Target, a bacterial nucleic acid-binding protein: MQKLFIDSSYFIALQLRNEQNHQVALSHWQGLDRSQCFVTTSFIFDEVVTFFNSRGFHSVAVSWGDRLLQSQKLELIEVDDQLFIDGWNYFKRYSDKSFSLTDCISFAVMKRLGLEIALTFDHHFLQAGFSKLP

Starting design, a 68-residue minibinder: MKFTEEEIMILSTIAFAFLDSKDDLSELKRLIEENDDDGVYDVLMKYIKDDESAVEELRRLLEERRRR

The site is largely helical. The binder's first helix lies across target L14, F52, F57, V60 and W64, with target R17, R34, S63 and R67 offering polar partners. All structures and binding effects described here are computed, and none is measured. Each variant applies one or more replacements to the incumbent, the best binder so far.

What does S21->D do at a binder loop position with no steady target contact?

Result: Predicted binding is essentially unchanged, and the starting design stays. The aspartate finds no partner either, and binder K22 loses its contact with target Q30.

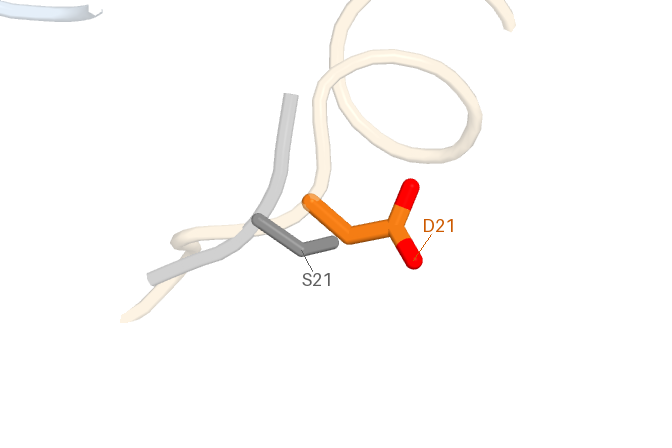
S21->D, with no target residue near enough to draw; close-ups show old side chains in gray, new ones in orange and target residues in blue. Each close-up shows one of several predicted models, with close polar atoms joined by dashes; the text follows the consensus of the predictions, so the two can differ.

How does E6->H/E57->D fare? Binder E6 rests on target F57 and hydrogen-bonds to target S59, while binder E57 hydrogen-bonds to target S63 and forms a salt bridge with target R67.

Result: The pair is computed to be unfavorable and is dropped. The binder has no reliable placement, so contacts cannot show which replacement is responsible.

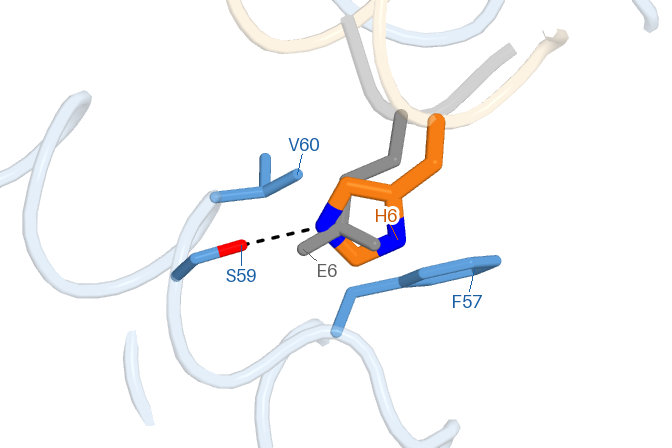
E6->H beside target F57, S59 and V60.

What follows from K29->Y in the binder's second helix, where the lysine makes no lasting contact with the target?

Result: Predicted affinity rises, and this variant becomes the incumbent. The tyrosine makes no lasting contact either, so the interface does not explain the gain.

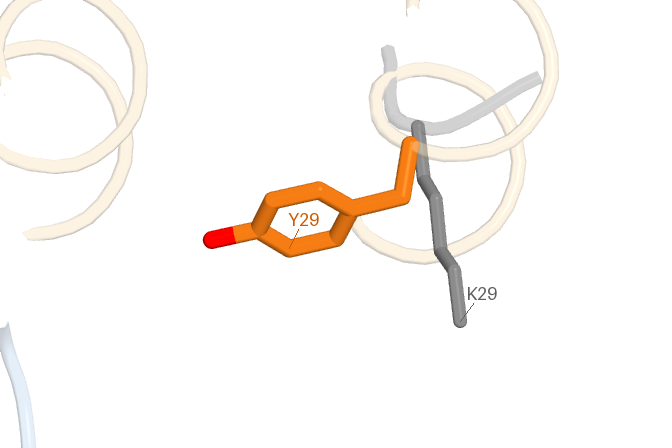
K29->Y, with no target residue within drawing range.

What about M9->V/S53->H? Binder M9 lies against target L16, F52, F57 and V60, its backbone hydrogen-bonded to target Q15. Binder S53 hydrogen-bonds to target R67.

Result: The combination is predicted to be severely damaging and is discarded. No dependable pose emerges. Short, branched valine may fail to fill methionine's hydrophobic patch, though the histidine could also be responsible.

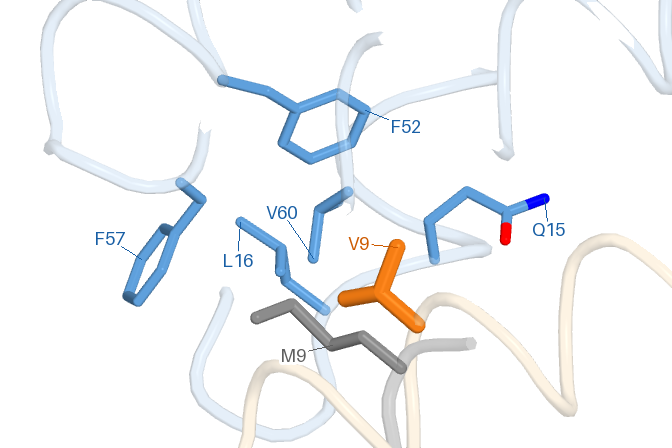
M9->V with target Q15, L16, F52, F57 and V60.

How does F18->W/K22->S compare, given that binder F18 grazes target R67 and binder K22 leans on target Q30?

Result: This variant is less likely to bind, by the model, and is set aside. The serine still meets target Q30, while the tryptophan has no steady partner. Such small contact changes leave the cause unclear.

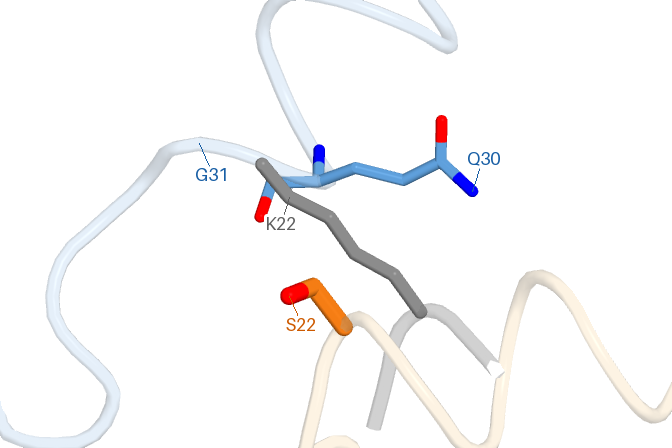
K22->S near target Q30 and G31.

What does E57->D do alone, shortening the binder side chain that bonds to target S63 and R67?

Result: It is predicted to be tolerated, without displacing the incumbent. Aspartate keeps the salt bridge to target R67 but loses the hydrogen bond to target S63, which binder T13 takes up in place of its contacts with target Q15 and R67. Retaining the negative charge may be enough.

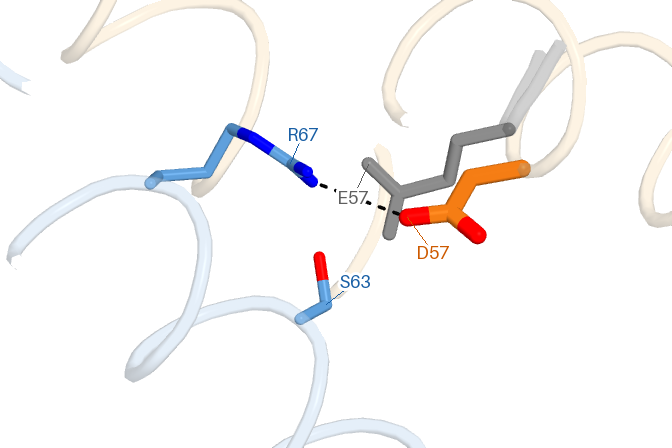
E57->D with target S63 and R67.

And S12->A, where the binder's serine only brushes target Q15?

Result: Predicted binding is about the same, so serine stays. Alanine brushes the same residue, suggesting that the hydroxyl contributes little.

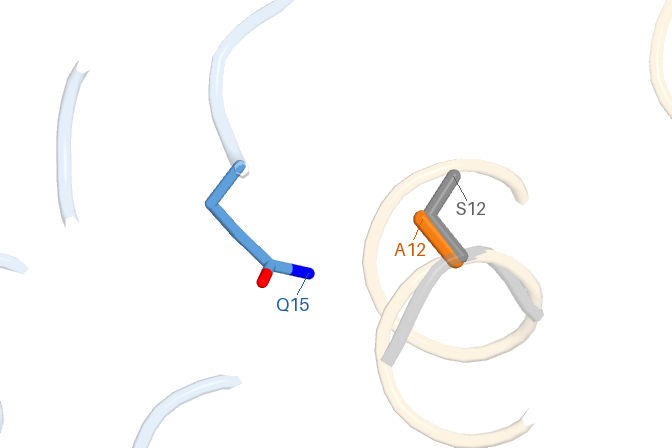
S12->A next to target Q15.

What happens with E6->H by itself? The binder's glutamate lies on target F57 and V60 and hydrogen-bonds to target S59.

Result: Predicted affinity falls sharply, and the replacement is rejected. Histidine hardly reaches those residues, and binder I10 comes away from target S63. A rigid ring may fit poorly here and unsettle the helix's seating, which could also account for the earlier pair containing it.

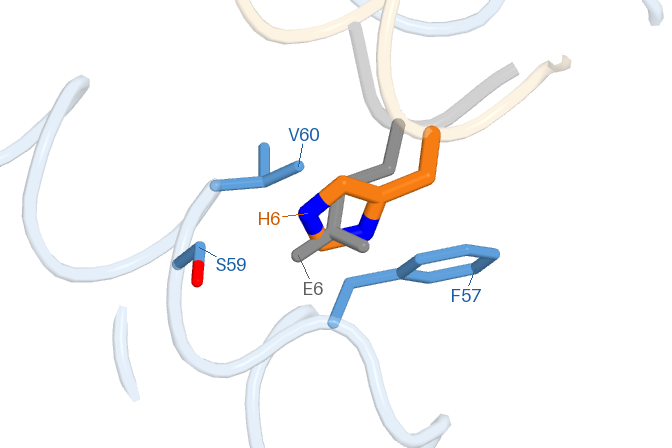
E6->H facing target F57, S59 and V60.

What comes of L19->M/E33->D? Binder L19, in a loop, has no steady target contact, and binder E33 forms a salt bridge with target R17.

Result: The pair is computed to be favorable and is carried forward. Aspartate preserves the salt bridge, and methionine has no steady partner in this model. Binder F18 now rests on target R67 and binder Y29 on target R17, so the benefit may be indirect. Neither replacement can be credited alone.

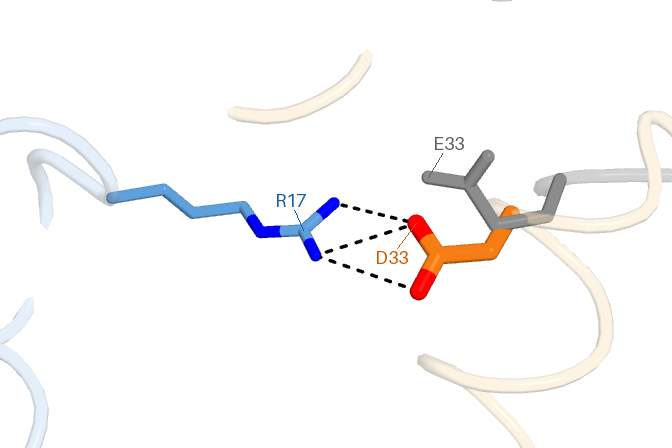
E33->D with target R17.

How does D20->L play out, where the binder's loop aspartate lies against target R34?

Result: Predicted binding is improved, giving a new incumbent. Leucine scarcely touches target R34, but binder M19 settles onto target W29 and K73, and binder S53 gains a hydrogen bond to target Q70. Binder I8 and Y29 leave target R17, and binder F18 leaves target R67. The gain plausibly comes from a repositioned loop that puts methionine to use.

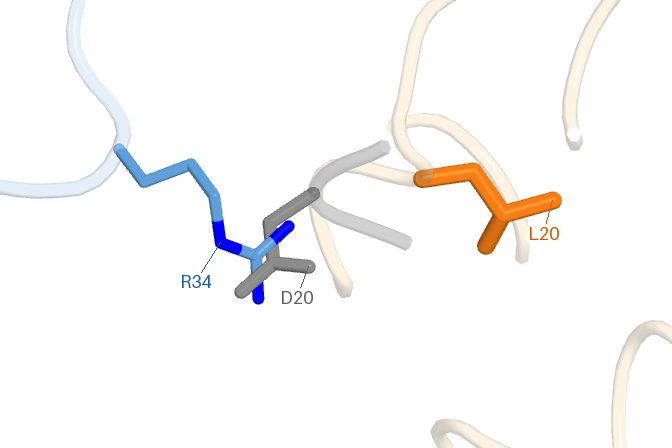
D20->L beside target R34.

What is the effect of A17->H, where the binder's alanine sits against target R67?

Result: The model makes this variant less likely to bind, and alanine is retained. Histidine touches target R67 and also target S71, but its bulk may crowd the arginine. Extra contact need not mean a better fit.

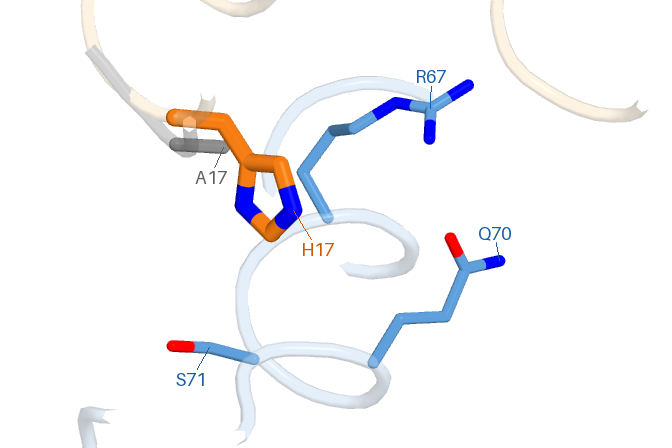
A17->H with target R67, Q70 and S71.

What about M19->Q/S53->D? Binder M19 nestles against target W29, R34, F38 and K73, with a backbone hydrogen bond to that arginine. Binder S53 hydrogen-bonds to target R67 and Q70.

Result: Predicted binding is reduced, and neither replacement is kept. Glutamine retains the backbone bond and hydrogen-bonds to target K73 but leaves the aromatic rings, while aspartate only skims the serine's former partners. Losing either the hydrophobic packing or the serine's bonds could explain the decline.

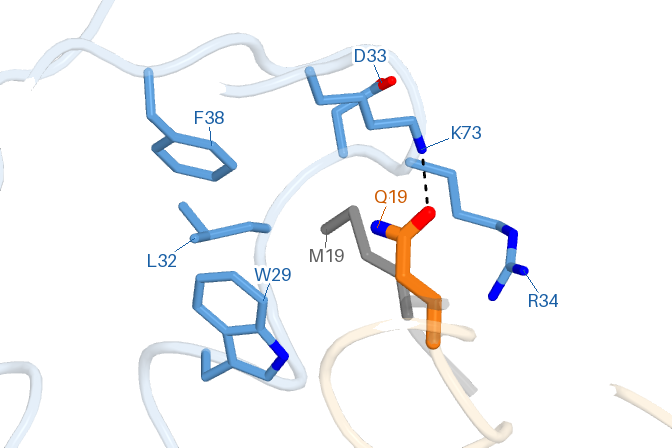
M19->Q among target W29, L32, D33, R34, F38 and K73.

Where does K22->T/E57->Y lead, with binder K22 resting on target Q30 and binder E57 bonded to target S63 and R67?

Result: The pair is predicted to be damaging, and the incumbent stands. Threonine hardly meets target Q30. Tyrosine lies along target V62, S63 and D66 and hydrogen-bonds to the last, but the salt bridge is gone. Since aspartate was tolerated here, lost charge is a plausible cause, although the threonine may contribute.

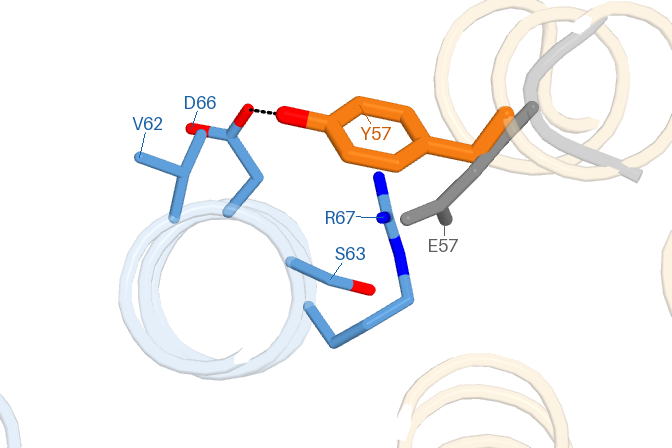
E57->Y with target V62, S63, D66 and R67.

How does S12->N/F16->I fare? Binder S12 lightly touches target Q15, and binder F16 lies against target L14, L26 and W29.

Result: Predicted affinity rises, and both replacements join the incumbent. Asparagine hydrogen-bonds to the backbone of target Q15, while binder M9 loses its bond to that residue. Isoleucine contacts target L14, Q15 and W29 and makes a backbone hydrogen bond to the tryptophan, and binder L25 moves onto target L26. A longer polar side chain and a smaller hydrophobic one may seat the helix more closely, but their shares cannot be separated.

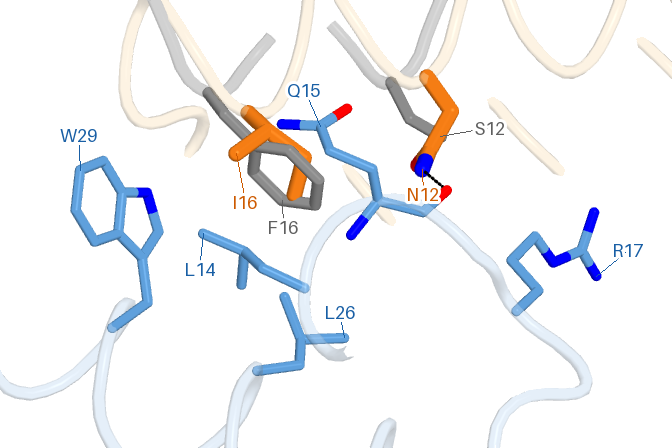
F16->I and S12->N with target L14, Q15, R17, L26 and W29.

What does T13->R/K22->F bring? Binder T13 hydrogen-bonds to target Q15 and fits against target W64 and R67, while binder K22 now just grazes target Q30.

Result: This variant is far less likely to bind, by the model, and is abandoned. Its pose is too uncertain to read. A long, positive side chain may clash in threonine's place beside target R67, but the phenylalanine cannot be ruled out.

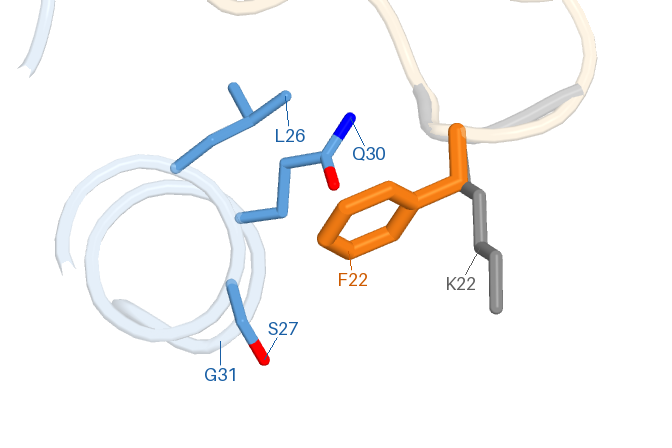
K22->F laid onto the incumbent's pose, with target L26, S27, Q30 and G31.

And I8->L/A17->G, where binder I8 skims target R17 and binder A17 rests on target R67?

Result: The combination is computed to be unfavorable and is not adopted. Neither new residue holds a target contact, and binder I10 slips off target S59. Glycine removes alanine's methyl group and tends to weaken helices, making it a likely but unproven cause.

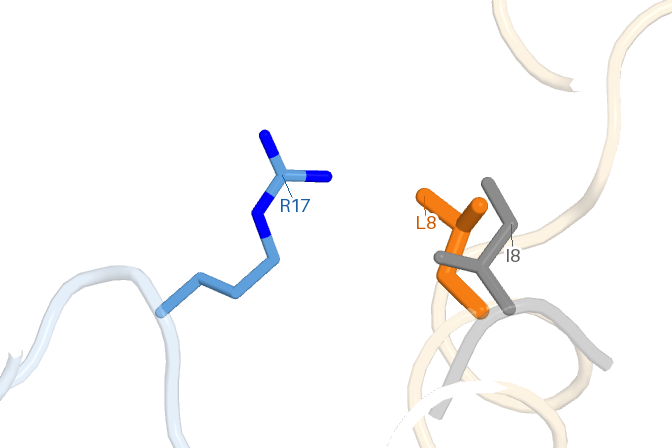
I8->L near target R17.

What does E6->S do, where the binder's glutamate hydrogen-bonds to target S59?

Result: Predicted binding is roughly unchanged, and glutamate stays. Serine only brushes target F57, S59 and V60. The hydrogen bond therefore seems dispensable, which suggests that histidine's trouble here is its shape.

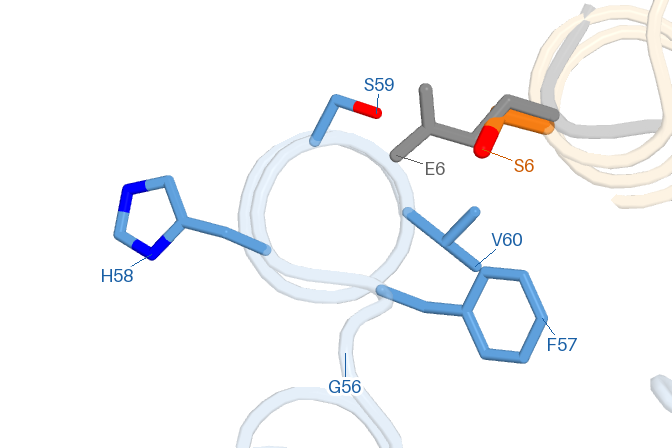
E6->S with target G56, F57, H58, S59 and V60.

The best design overall carries S12->N/F16->I/L19->M/D20->L/K29->Y/E33->D. It has a confidently modelled interface, and its predicted binding is greatly improved over the start.

Final sequence: MKFTEEEIMILNTIAIAFMLSKDDLSELYRLIDENDDDGVYDVLMKYIKDDESAVEELRRLLEERRRR

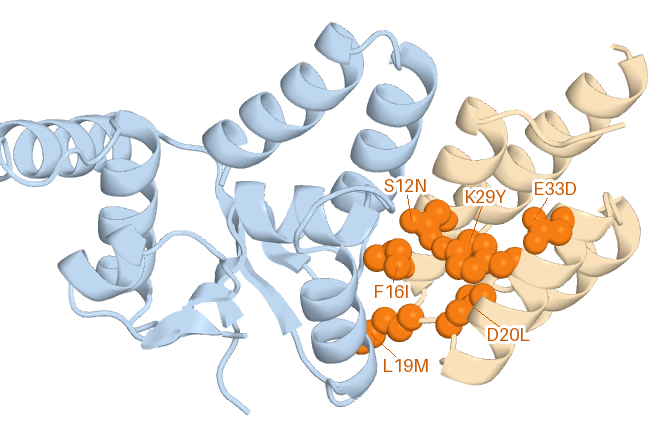
The final complex, with the target in pale blue, the binder in pale orange and side chains that differ from the start as orange spheres.

For this target, the predictions favor a first helix with hydrophobic side chains at binder positions 9, 10 and 16: methionine on target F52, F57 and V60, isoleucine beside target V60, and isoleucine against target L14 and W29. Binder N12 and T13 supply hydrogen bonds to target Q15. The favored loop pairs binder M19, on target W29 and K73, with L20, and the second helix has binder Y29, which ends up against target R17. Around target R67, the predictions favor alanine at binder position 17, hydrogen-bonding serine at 53 and an acid at 57, with binder D51 adding a salt bridge.

The clearest replacements to avoid are histidines at binder positions 6 and 17. Valine at 9, arginine at 13, glycine at 17, glutamine at 19, tyrosine at 57 and the replacements tried at 22 and 53 also accompany lower predicted affinity, but appear only in pairs, so their individual effects remain uncertain.